Reshaping a nanobody against a Mut7-C ubiquitin domain protein

The target was a ubiquitin Mut7-C domain-containing protein from Betaproteobacteria. Its site combined a largely hydrophobic patch of strands, a lysine, a short loop and the C-terminal tail.

Target sequence: MRTVPTASPVPPDPAPGQVAHITLKLMATLTDYLPPPRQGHQIGLDLPAGTTIQDVVERFRLPWQLVHLVLVDGVYIYPDQRDIRALRDGETLAIWPPVAGG

Starting nanobody: EVQLLESGGGEVQPGGSLRLSCAASGFTFSNSIDSWYRQAPGKQREWVSTIDFDGDTDYAESVKGRFTISRDNAKNTLYLQMSSLRAEDTAVYYCAKLVLVLRGGLLTPVGQYWGQGTLVTVKP

This is the structural model for those sequences.
Amino acid sequence: MRTVPTASPVPPDPAPGQVAHITLKLMATLTDYLPPPRQGHQIGLDLPAGTTIQDVVERFRLPWQLVHLVLVDGVYIYPDQRDIRALRDGETLAIWPPVAGG
Amino acid sequence: EVQLLESGGGEVQPGGSLRLSCAASGFTFSNSIDSWYRQAPGKQREWVSTIDFDGDTDYAESVKGRFTISRDNAKNTLYLQMSSLRAEDTAVYYCAKLVLVLRGGLLTPVGQYWGQGTLVTVKP
Repeated sequence: MRTVPTASPVPPDPAPGQVAHITLKLMATLTDYLPPPRQGHQIGLDLPAGTTIQDVVERFRLPWQLVHLVLVDGVYIYPDQRDIRALRDGETLAIWPPVAGG
Repeated sequence: EVQLLESGGGEVQPGGSLRLSCAASGFTFSNSIDSWYRQAPGKQREWVSTIDFDGDTDYAESVKGRFTISRDNAKNTLYLQMSSLRAEDTAVYYCAKLVLVLRGGLLTPVGQYWGQGTLVTVKP
């Protein structure tokens, strides 16, 4: 089981649920939406059990137009799955905005 | 039809090295996001590493500093250089490729493909 340090404070702590420790990567212009402290384009994040990809998108106020490619541990997540796909401990969520190819 | 073929697996002593290859055929790619996964007996499949279309890499914490992902687009081949191997690295290793094509000037996913796997055994 991999453990990643996190900077996400929790106000007064009820302790009944499990916490998923994930890495959030926001690529290209999305990097500006990461609060400090961050490591380049990523941050460690503590999430209540059951938190979905869409919940993270909303928490960080990512414009829907910029949420184009979404991968969890390298697996592409289709748009219609993002509001039901819960994040699990140890996963890496990576999001890219629309990208022009060459 | 797109096919991914892994090779390079085998038996190795602790502390040894192996280089895995994943050759893609049946489709011409310009952009992809490629990954390695592994599955040890009796365990869930575990992500190992990813390389994106810009060459940015990421690794599971358990392999950082020991494994290196790379890709040769001219040969349509993904690699995993493994060093300082440990018994817990014993697993079947799988490659995966998310293929991206231009649609409307934007890179758009059109499919994710998986290989059949190659066995790596690190002797106790």

Every structure and every effect on binding described here was computed, not measured. Numbering runs sequentially along each chain, without an antibody scheme.

Initially, the nanobody's Ile33, Asp52 and Phe53 gathered around target Trp96, while Asp56 and Asp58 paired with target Lys25. CDR3 covered the target's Leu69, Leu71 and Tyr76 and ran along its tail, and framework residues Tyr37 and Trp47 met target Asp73. Each round changed the incumbent, the best nanobody so far, and only changes that improved on it were kept.

Round 1 put tyrosine in place of Leu106, a CDR3 residue resting on target Pro98. Predicted binding was essentially unchanged. The ring also reached target Val99, without evident benefit.

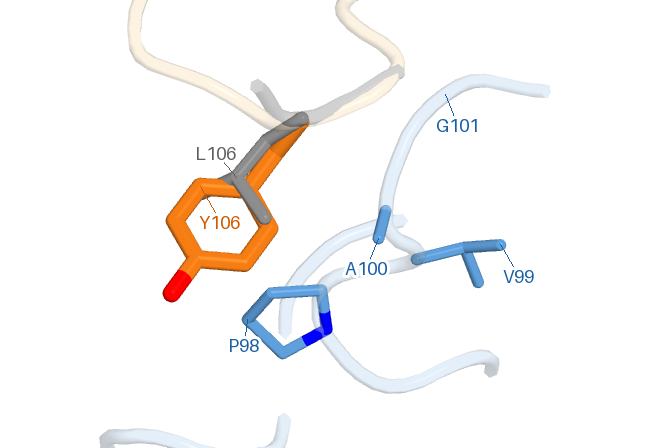
Tyrosine in place of Leu106 near target Pro98 and Val99, with the old side chain gray, the new one orange and target residues blue. In every panel, a dashed line is a polar contact in that particular model; only those that persist from model to model count as bonds in the text.

Round 2 tried threonine in place of Asp56, the CDR2 partner of target Lys25, and methionine in place of Leu98, which lay in CDR3 against target Leu71 and Tyr76. The pair reduced predicted binding. The salt bridge vanished and methionine kept only Tyr76, so either loss could have been responsible.

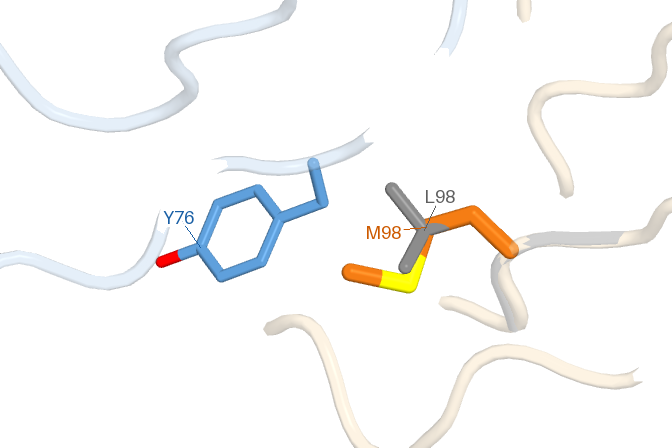
Methionine in place of Leu98, beside target Tyr76.

Round 3 placed isoleucine in place of Phe53, which touched target Trp96 and Val99 from CDR2, and methionine in place of Gly105, which grazed the tail from CDR3. Predicted binding fell. Isoleucine lost Trp96 while methionine stayed peripheral, suggesting, without isolating, a value for aromatic packing.

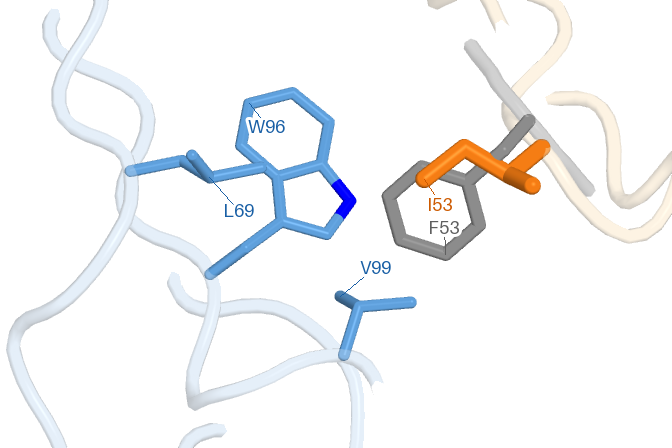
Isoleucine in place of Phe53, with target Leu69, Trp96 and Val99.

Round 4 combined tryptophan in place of Tyr59, a CDR2 residue without lasting contacts, with tyrosine in place of Gln112, which hydrogen-bonded from CDR3 to the backbone of target Gly74 and Tyr76. Predicted binding was reduced. Tyr112 traded those bonds for contact with target Val75, and Trp59 engaged nothing. Either bulky ring may have fitted poorly.

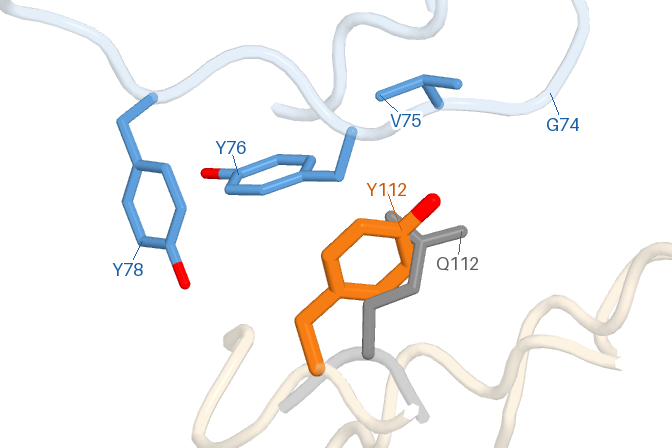
Tyrosine in place of Gln112, with target Gly74, Val75 and Tyr76.

Round 5 brought arginine in place of the unengaged Tyr59 and valine in place of Leu106, the neighbor of target Pro98. Predicted binding held about level. Arginine found no partner, and valine touched target His68 as well as Pro98, so a smaller hydrophobic residue seemed acceptable.

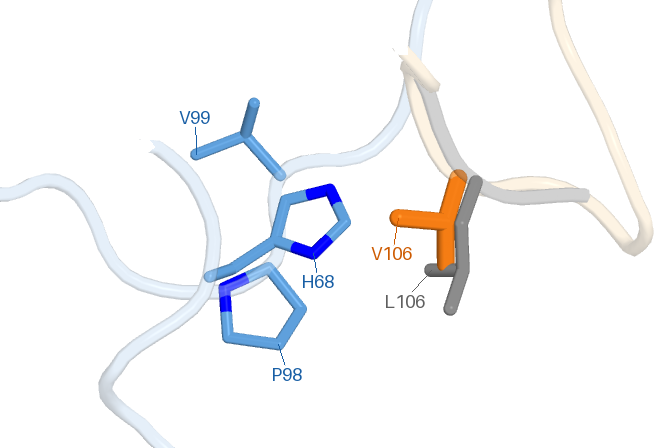
Valine in place of Leu106, with target His68, Pro98 and Val99.

Round 6 put threonine in place of Asp58, one of two CDR2 aspartates salt-bridged to target Lys25. This improved predicted binding, and the variant became the incumbent. Threonine both hydrogen-bonded to the lysine and lay against it, while new hydrogen bonds joined the nanobody's Thr57 backbone to Lys25 and its Asp52 to target Trp96. With Asp56 already supplying a charge, a small neutral hydroxyl residue probably suited the lysine better.

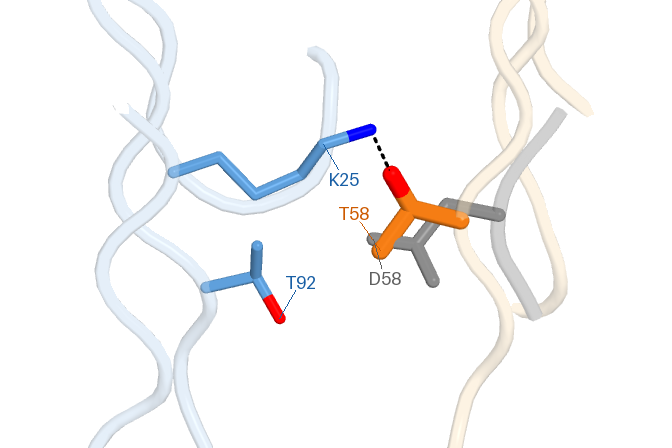
Threonine in place of Asp58, with target Lys25 and Thr92.

Round 7 tested asparagine in place of Thr108, a CDR3 residue with no stable partner. Predicted binding stayed much the same. Asparagine only brushed target His68, apparently too lightly to matter.

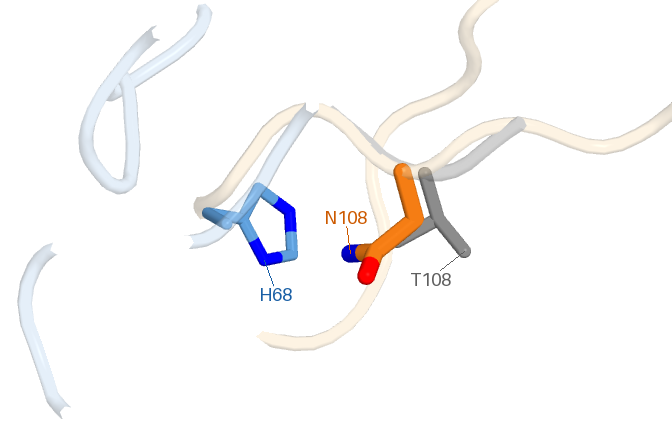
Asparagine in place of Thr108, beside target His68.

Round 8 repeated asparagine in place of Thr108 and added methionine in place of Gln112, then bonded to the backbone of target Gly74. Predicted binding improved, and both changes were carried forward. Asn108 again skimmed target His68, while methionine settled on target Val75. Since asparagine alone had done little, methionine likely made the difference, its flexible chain perhaps fitting the valine better than tyrosine had.

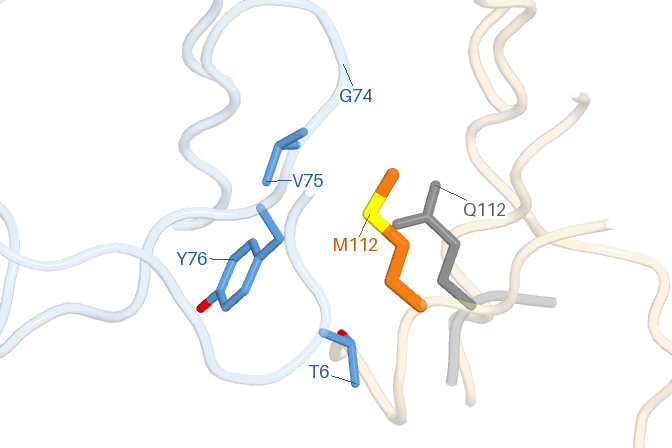
Methionine in place of Gln112, with target Gly74, Val75 and Tyr76.

Round 9 introduced alanine in place of Gly105, lightly touching the tail, and phenylalanine in place of Leu107. That CDR3 leucine lay on target Gly101 and hydrogen-bonded through its backbone to target His68 and Val99. Predicted binding dropped sharply. Yet both bonds survived, phenylalanine touched more of the tail, and alanine gained a backbone bond to Gly101. The contacts did not explain the loss.

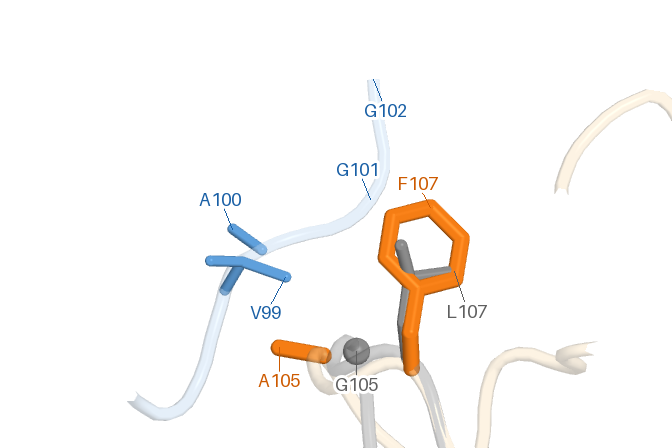
Phenylalanine in place of Leu107 and alanine in place of Gly105, along target Val99 to Gly102.

Round 10 paired phenylalanine in place of the tail-binding Leu107 with asparagine in place of Asp56, which now met target Met27 as well as Lys25. Predicted binding was greatly reduced. Asparagine kept Met27 but lost the salt bridge, while Phe107 retained its backbone bonds. The ring, common to two large losses, was suspect but never tested alone.

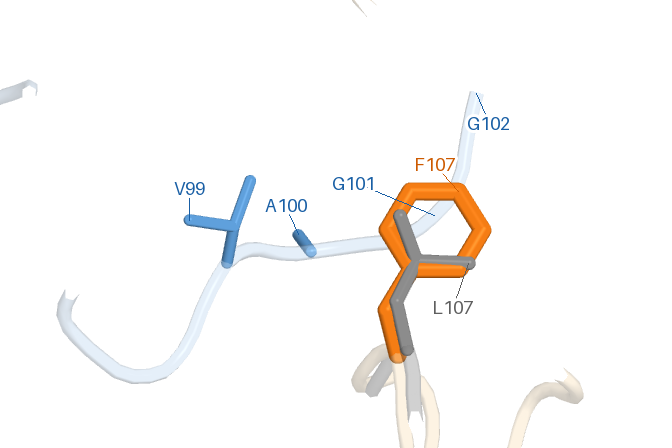
Phenylalanine in place of Leu107, along target Val99 to Gly102.

Round 11 used isoleucine in place of Thr58, hydrogen-bonded to target Lys25, and aspartate in place of Asn108, at the edge of target His68. Predicted binding declined. Aspartate gained a hydrogen bond to His68, but isoleucine could only lean on Lys25, and the nanobody's Asp56 lost its salt bridge. The lysine probably needed polar side chains around it.

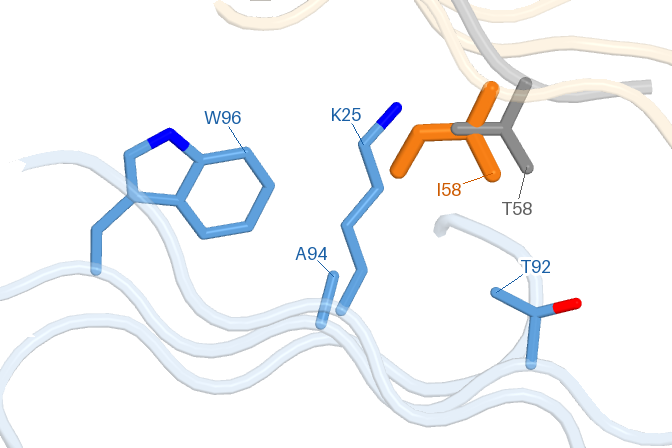
Isoleucine in place of Thr58, with target Lys25, Thr92 and Trp96.

Round 12 put aspartate in place of Ser35, a CDR1 residue in faint contact with target Gly74. A large reduction in predicted binding followed. Aspartate scarcely touched Gly74 either, and the nanobody's Asp56 again lost its salt bridge. An unpaired charge near the loop carrying target Asp73 may have been costly.

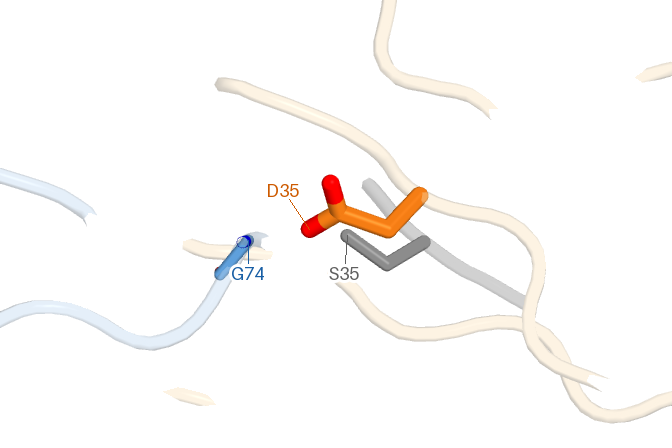
Aspartate in place of Ser35, beside target Gly74.

Round 13 tried tyrosine in place of Phe29, outside the interface in CDR1, and tyrosine in place of Leu106, then against target Pro98, Val99 and Ala100. Predicted binding was improved, making this the incumbent. Tyr106 spanned target His68, Pro98 and Val99, the nanobody's Phe53 reached target Gly101, and Tyr29 made no lasting contact. The broad ring may have helped seat the tail, but it had been neutral in round 1, so neither change earned sole credit.

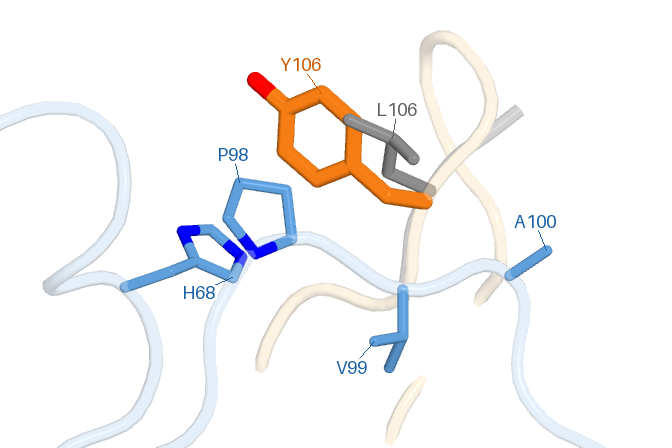
Tyrosine in place of Leu106, with target His68, Pro98, Val99 and Ala100.

Round 14 set asparagine in place of Thr57, whose backbone bonded to target Lys25, and glutamine in place of Tyr106, which covered target His68, Pro98 and Val99. Together they reduced predicted binding. Asn57 hardly reached the lysine and glutamine retained only Pro98, both plausible causes.

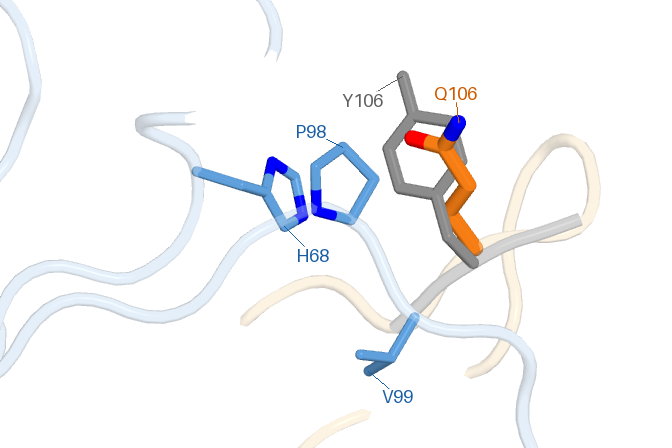
Glutamine in place of Tyr106, with target His68, Pro98 and Val99.

Round 15 tested isoleucine in place of Leu102, on target Ala100, and histidine in place of Tyr106, on target His68, Pro98 and Val99. There was no clear shift in predicted binding. Isoleucine loosened from Ala100, but histidine preserved tyrosine's partners, suggesting that another flat ring could serve.

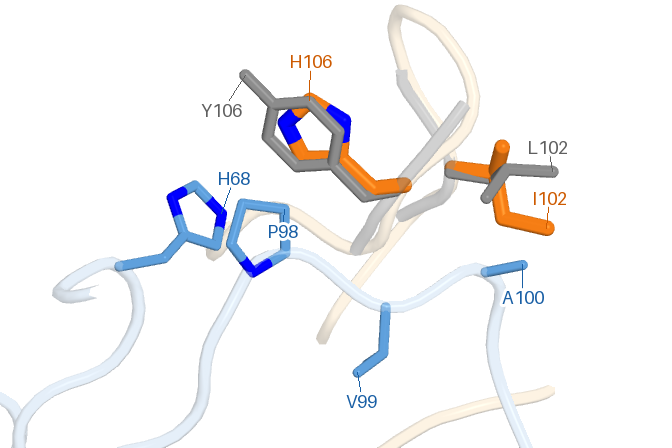
Histidine in place of Tyr106 and isoleucine in place of Leu102, with target His68 and Pro98 to Ala100.

Round 16 put tryptophan in place of Leu98, against target Leu71 and Tyr76, and isoleucine in place of Tyr106, over target His68 and the tail. Predicted binding fell steeply. Tryptophan bonded to the backbone of target Gly74 but left Leu71, the nanobody's Leu100 left target Leu69, and Ile106 missed target Val99. The large indole may have disrupted the central packing.

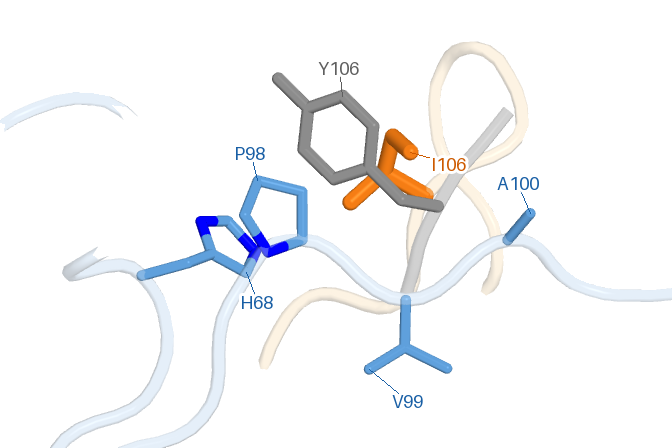
Isoleucine in place of Tyr106, with target His68 and Pro98 to Ala100.

Round 17 combined glycine in place of Asp56, the partner of target Lys25 and Met27, with leucine in place of Tyr106, over target His68 and the tail. Predicted binding was much reduced. Glycine lost both partners, and leucine exchanged His68 for target Ala100. Because leucine had served in earlier incumbents, removing the aspartate seemed the likelier main cause.

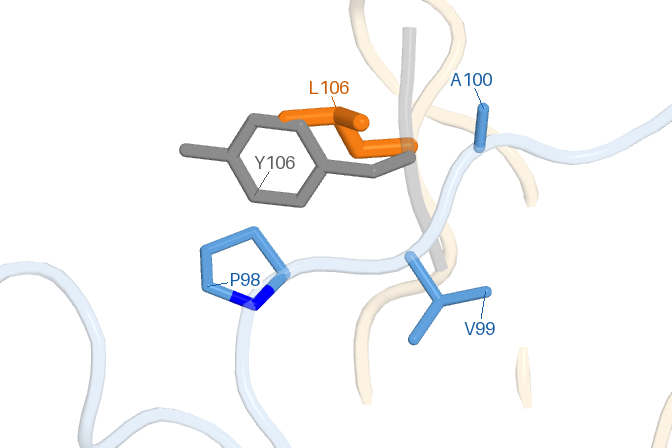
Leucine in place of Tyr106, with target Pro98, Val99 and Ala100.

The best design was the incumbent from round 13, carrying Tyr29, Thr58, Tyr106, Asn108 and Met112. Its predicted binding was greatly improved over the start, and its interface was modelled with confidence.

Final nanobody: EVQLLESGGGEVQPGGSLRLSCAASGFTYSNSIDSWYRQAPGKQREWVSTIDFDGDTTYAESVKGRFTISRDNAKNTLYLQMSSLRAEDTAVYYCAKLVLVLRGGYLNPVGMYWGQGTLVTVKP

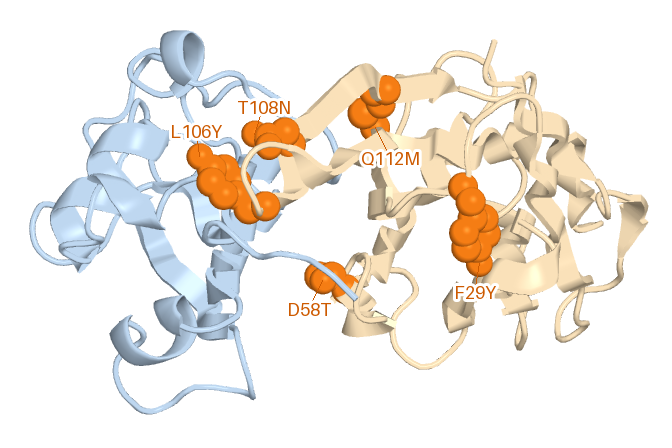
The final complex, with the target pale blue, the nanobody pale orange and side chains differing from the start as orange spheres.

Overall, the predictions favored a hydrophobic center, with the binder's Ile33 and aromatic Phe53 on target Trp96, and its Leu98, Leu100 and Pro109 across target Leu69, Leu71 and Tyr76. Target Lys25 was best served by aspartate at binder position 56 and threonine at 58, and target Val75 by a flexible methionine at 112. Along the tail, they favored the binder's Leu107 with its backbone hydrogen bonds, and a flat ring such as tyrosine or histidine at 106. They disfavored aspartate at binder position 35 and every variant that lost the Asp56 salt bridge. Aromatic residues at 98, 107 and 112 also looked worth avoiding, although each was only tried alongside another change.